# Fitting a minibinder to an HTH LytTR-type domain protein

A tyrosine stands out from a helix of the target, an HTH LytTR-type domain-containing protein from Sphingobacterium. Both helices of a 63-residue minibinder reach it. All structures and effects on binding described here are computer predictions, and none comes from an experiment.

Target sequence: MLVDLNKIFLRMQIEMTALKEMIVTYEALQTKLEDERGGDLSDAIKLAPCLGVKYGYEDNYVALDGIAFIKSSAKKLLTLTSSKEYTHNYSLETLMKVLDHDQYYLMYRRYIVHRSIIKGYRALDNSILTIELKPSFEKQDDILVSRYRAADFKRWFDKK

Starting binder: SRRLIRESERAVREFDRKIRRNARDMEAEPSGEVKAIKRYMVDPQQPALARIKRLLAQAKALA

Co-folded model of the target and the binder:
Amino acid sequence: MLVDLNKIFLRMQIEMTALKEMIVTYEALQTKLEDERGGDLSDAIKLAPCLGVKYGYEDNYVALDGIAFIKSSAKKLLTLTSSKEYTHNYSLETLMKVLDHDQYYLMYRRYIVHRSIIKGYRALDNSILTIELKPSFEKQDDILVSRYRAADFKRWFDKK
Amino acid sequence: SRRLIRESERAVREFDRKIRRNARDMEAEPSGEVKAIKRYMVDPQQPALARIKRLLAQAKALA
């Protein structure tokens, strides 16, 4: 009984710290807008650590740096550490404004993929790339990179 | 302890006030582009509070 209660308060403290950070980050955006309404908001956006998502009917959130795969169709979102399938309510264009471009790549306006789940790529005869994902993500749709984006994807993925 | 529960209930009310204030600020935003950013930053706040409320309910049931 007492051990269970202590565990609950410790978990609650963790969640309260996360929520405090979300609120402080929003207040920083408000302050920036008061100082510079038409300015560049990219720094304020990057302070947001989490994304609002759903799991079934339940509202939830996930860490931005823990996202593995985002799909435009069906609004699917997978994380690096969980088998849960979340849904999101954002355009991929909006999400790319907040995601680290060194770690995430937007594929043909259909997918955002974390660098770490990509096993490799293979060129097809028509200069299109097929992207091979690591085993735990292989059941996803075939992911292609157009001939117009192939060089850019290679530079991004092969970057040292 | 019952003291920790009362302190947590107070914190939840304060969080709820701040989240509602932030949501109103977001809804009142006249710029579509800025509003989308504000919505993105507001969206995780209510789910985080909901987790805290579920934990608080569990604690109250055990106390």

Each round edits the current lead, which at first is the starting binder.

## The tyrosine and the hydrophobic patch

Problem: Binder N22, in helix 1, rests against the target's tyrosine, Y26, and hydrogen-bonds to it through the backbone. What does N22I do?

Solution: It scores far below the current lead. No reliable pose emerges, so contacts cannot explain the drop.

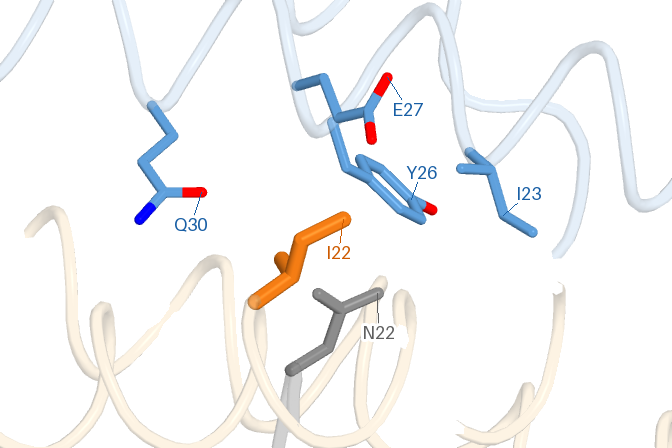
N22I near target I23, Y26, E27 and Q30, with the old side chain gray, the new one orange and target residues blue. Throughout, dashed lines are the polar contacts of just the one model drawn; some don't hold up in repeat predictions, and the text doesn't count them.

Problem: Binder L56, in helix 2, lies against target M12. How does L56I fare?

Solution: This design also falls far below the current lead, and its placement is uncertain. Isoleucine branches close to the backbone and may fit the helix less well, though that is conjecture.

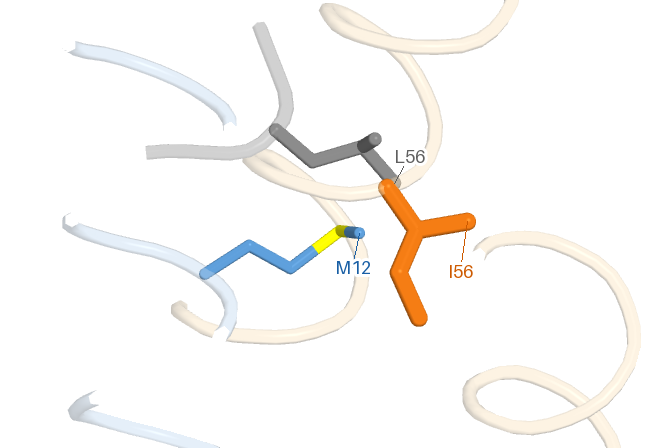
L56I beside target M12.

Problem: Binder L4, early in helix 1, touches target F9. What follows from L4R?

Solution: The design scores level with the current lead. Arginine still meets F9, probably using its hydrocarbon stem as leucine did.

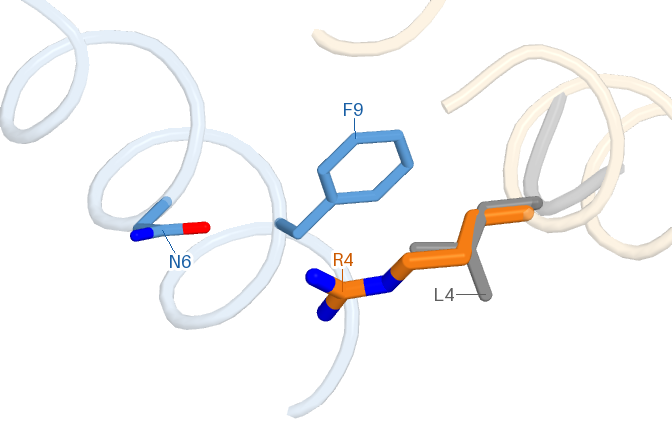
L4R near target N6 and F9.

Problem: What if L4F replaces that same leucine, putting a ring against target F9?

Solution: Again the score is about even. The F9 contact persists, and binder Q45 gains a hydrogen bond to the backbone of target M22. Position 4 appears tolerant, and the leucine stays.

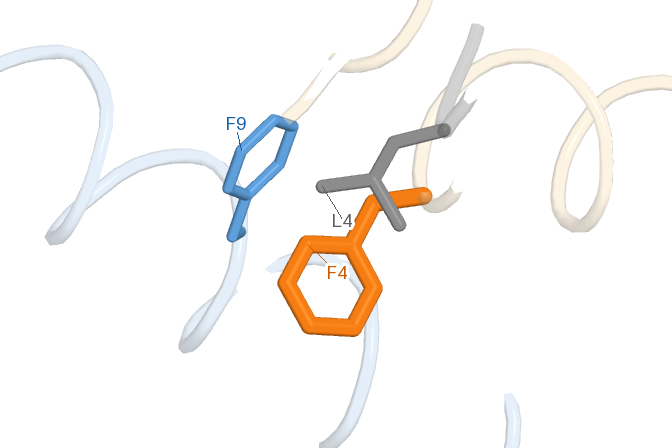
L4F beside target F9.

## Helix 2 and the tyrosine's surroundings

Problem: Binder R39, in helix 2, only grazes target Y90. What comes of R39M?

Solution: It scores above the current lead and takes its place. Methionine has no consistent partner, although binder E33 now touches target L41. Removing the charge may let this stretch settle differently, but the contacts leave the cause open.

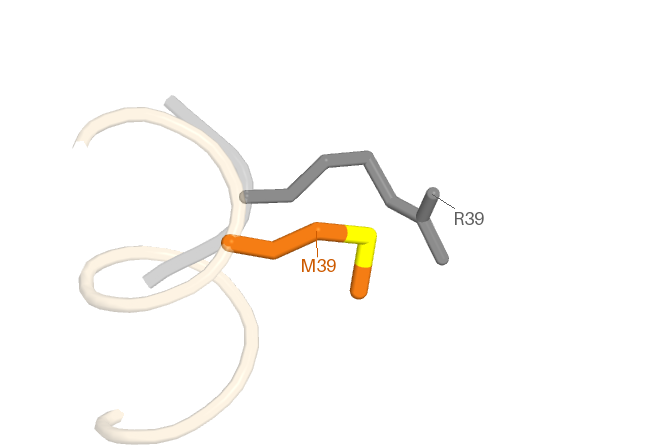
R39M, with no target residue near enough to draw.

Problem: With M39 in place, binder N22 still has its packing and backbone hydrogen bond with target Y26. How does N22I fare here?

Solution: This time it scores on a par with the current lead and is set aside. Isoleucine lies against target I23 and Y26, while the hydrogen bond and binder E33's contact with target L41 disappear. The earlier drop apparently depends on the surrounding design or on uncertainty in the prediction.

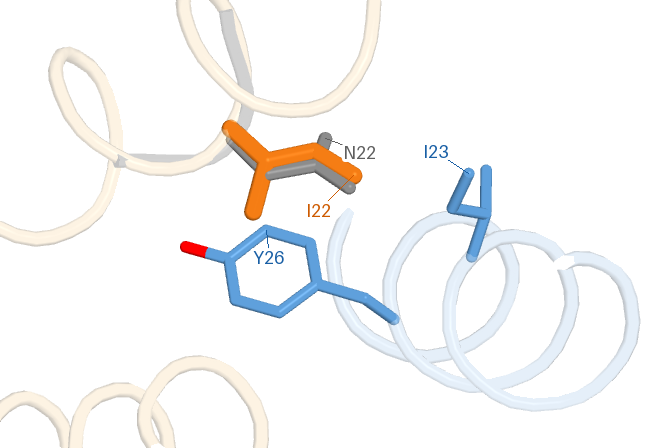
N22I near target I23 and Y26, with the old binder overlaid on the new pose.

Problem: What does N22Y make of the same asparagine's place against target Y26?

Solution: It roughly ties the current lead, so N22 remains. The new tyrosine touches target Y26 and hydrogen-bonds to target E27. Binder K18 trades packing on target I23 for a salt bridge to E27, and binder M26 loses its backbone hydrogen bond to Y26. These and other shifts may cancel out.

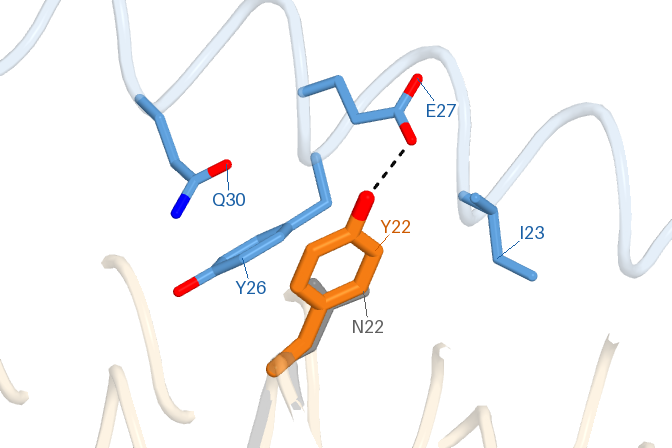
N22Y among target I23, Y26, E27 and Q30, with the old binder overlaid on the new pose.

## The flanks of the site

Problem: Binder S8, in helix 1, brushes target F9, M12 and M16. What is the effect of S8A?

Solution: The design scores below the current lead. Alanine brushes only the methionines, and binder E33 leaves target L41, although new contacts form elsewhere, including a hydrogen bond from binder D43 to target Y90. The serine hydroxyl may help, but no clear cause is visible.

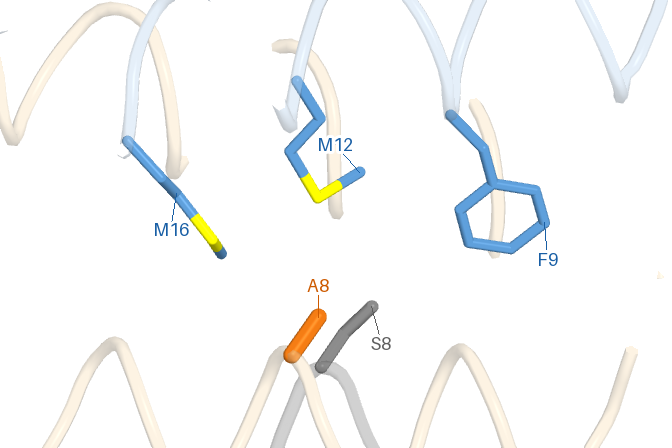
S8A near target F9, M12 and M16.

Problem: In the current lead, binder Y40 in helix 2 leans on target Y90. Where does Y40K land?

Solution: It scores about even, and Y40 stays. Lysine finds no lasting partner, and binder E33 loses target L41. The ring's contact seems to count for little in this pose.

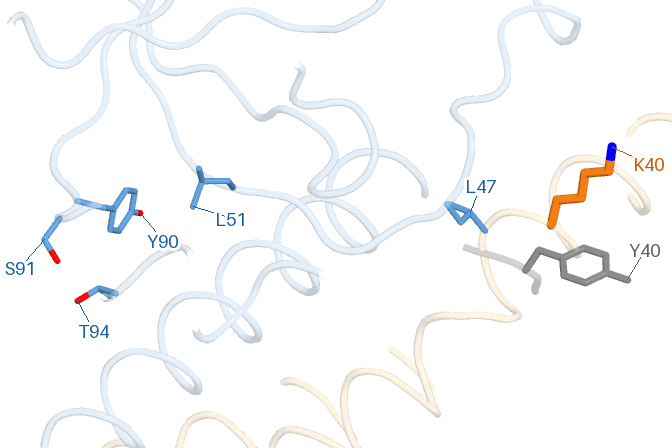
Y40K near target L47, L51, Y90, S91 and T94.

Problem: Binder L56 still sits against target M12. What does L56Q do?

Solution: The score holds level, and the edit is not kept. Glutamine hardly reaches M12. Binder E33, A36 and M39 pick up target K97, T94 and Y90, respectively, while binder N22 and M26 lose their backbone hydrogen bonds to target Y26. Close packing on M12 seems dispensable, so its loss alone is unlikely to explain the isoleucine result.

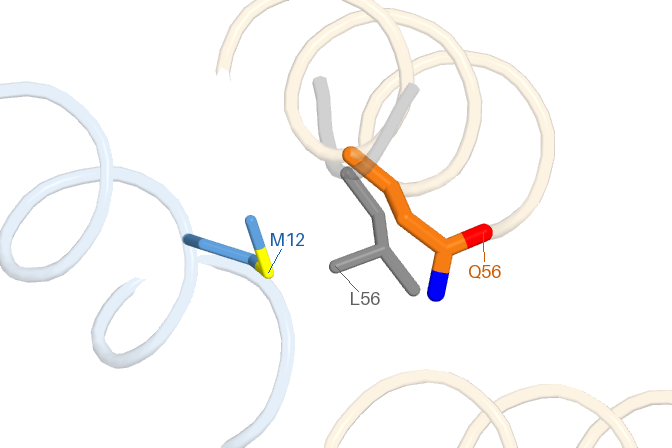
L56Q beside target M12.

Problem: Binder P44, within helix 2, presses against target M22. How does P44R turn out?

Solution: The design scores above the current lead and replaces it. Arginine merely skims M22, but binder V34, I37 and Y40 gain packing on target L41, A44 and P49, respectively. Proline lacks the backbone NH needed for helical hydrogen bonding, so its removal plausibly lets the helix seat better.

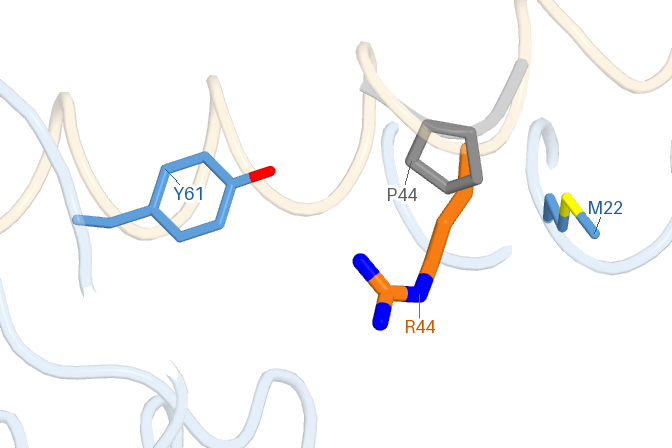
P44R near target M22 and Y61, with the old binder overlaid on the new pose.

## The target's Y61 and central helix

Problem: In the lead carrying R39M/P44R, binder M39 lies against target Y61. What happens with the reversal M39R?

Solution: It scores far below the current lead. Arginine makes only glancing contact with target D59 and Y61, and binder E33 and I37 lose target L41 and A44. Together with the earlier swap, this suggests that an uncharged, hydrophobic side chain suits position 39 better.

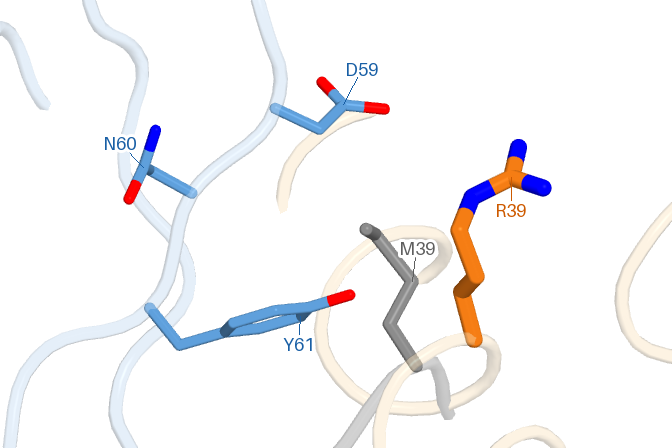
M39R near target D59, N60 and Y61.

Problem: Binder R21, in helix 1, forms a salt bridge with target E27. What does R21K bring?

Solution: The result is a score below the current lead. Lysine keeps the charge but holds no stable contact. Arginine's longer reach and broader charged group probably suit the gap to E27.

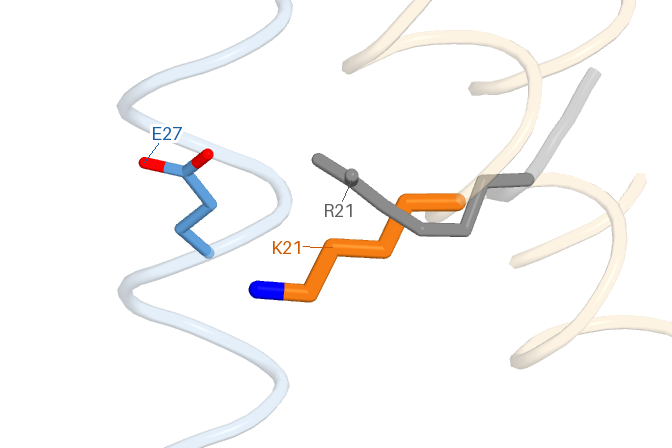
R21K beside target E27.

Problem: Binder M41, in helix 2, nestles among target T25, Y26, L29 and A48. How does M41L compare?

Solution: Its score lies far below that of the current lead. Leucine keeps T25, Y26 and A48 but misses L29, which binder K38 now touches. Binder D25 stops packing against target Q30, while binder E33 gains a hydrogen bond to target N89. The hollow likely needs methionine's long, flexible, unbranched chain.

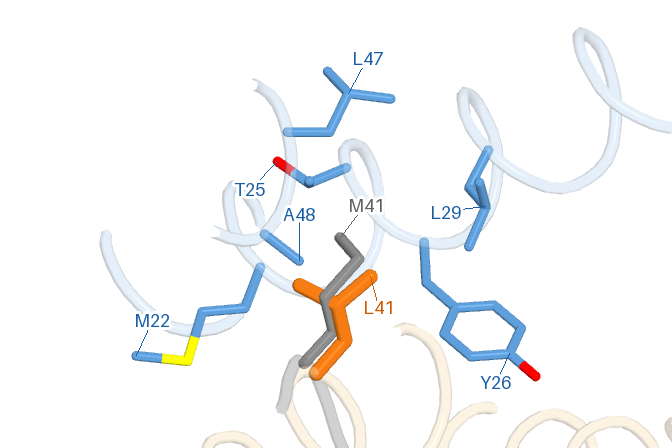
M41L among target M22, T25, Y26, L29, L47 and A48.

## The target's N-terminal stretch

Problem: Binder V12, in helix 1, is in faint contact with target M16. What does V12Y change?

Solution: The design scores below the current lead. The larger ring touches M16 just as faintly, so the added bulk gains nothing visible. The contacts do not account for the decline.

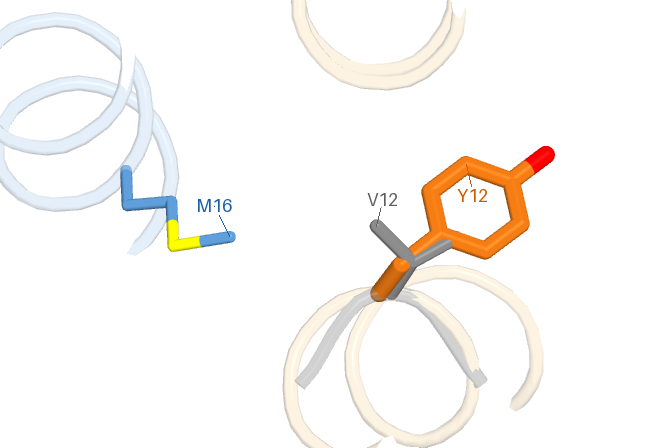
V12Y beside target M16.

Problem: Binder L62, near the end of helix 2, meets target L5. What results from L62A?

Solution: This edit scores below the current lead. Alanine scarcely reaches L5. Far away, binder S31 and G32 gain hydrogen bonds to target D59, while binder V34, I37 and M41 lose target L41, A44 and L29, respectively. Leucine may anchor the helix end and so steady the whole pose.

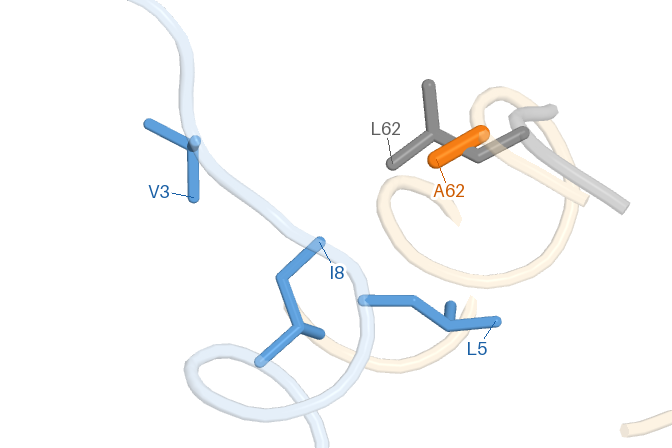
L62A near target V3, L5 and I8.

## What the target wants

The best design carries R39M/P44R. It scores far above the starting binder, and its interface is predicted with confidence.

Final binder: SRRLIRESERAVREFDRKIRRNARDMEAEPSGEVKAIKMYMVDRQQPALARIKRLLAQAKALA

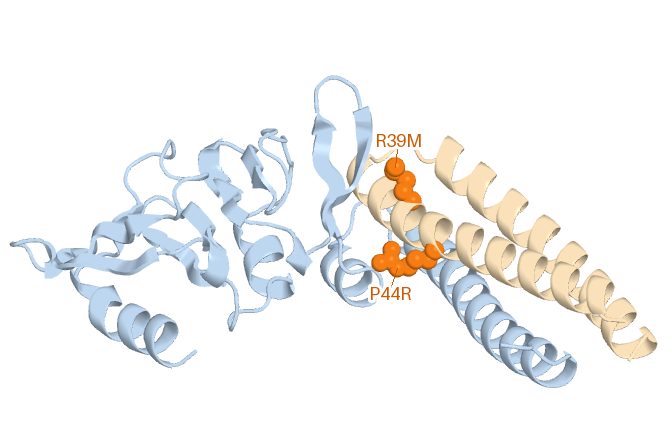
The whole final complex, with the target pale blue, the binder pale orange and side chains that differ from the start as orange spheres.

The predictions favor a long hydrophobic interface. Binder F15, I52 and L55 cover the target surface running from I8 through M12, M16 and L19 to I23, and binder L62 reaches target L5. Target Y26 is surrounded by binder N22, D25, M26, K38, M41 and V42. Along the edges, binder R21, E29 and R51 form salt bridges with target E27, R37 and E15, respectively. Many of these contacts come from the modelled pose alone and are untested by edits.

Among the edited binder positions, the predictions favor methionine at 39 and 41, arginine at 21 and 44, and leucine at 62. Position 4 is permissive, while tolerance at 22 and 56 varies with the edit or the surrounding design. They argue against arginine at 39, proline at 44, leucine at 41, isoleucine at 56, lysine at 21, tyrosine at 12, and alanine at 8 or 62.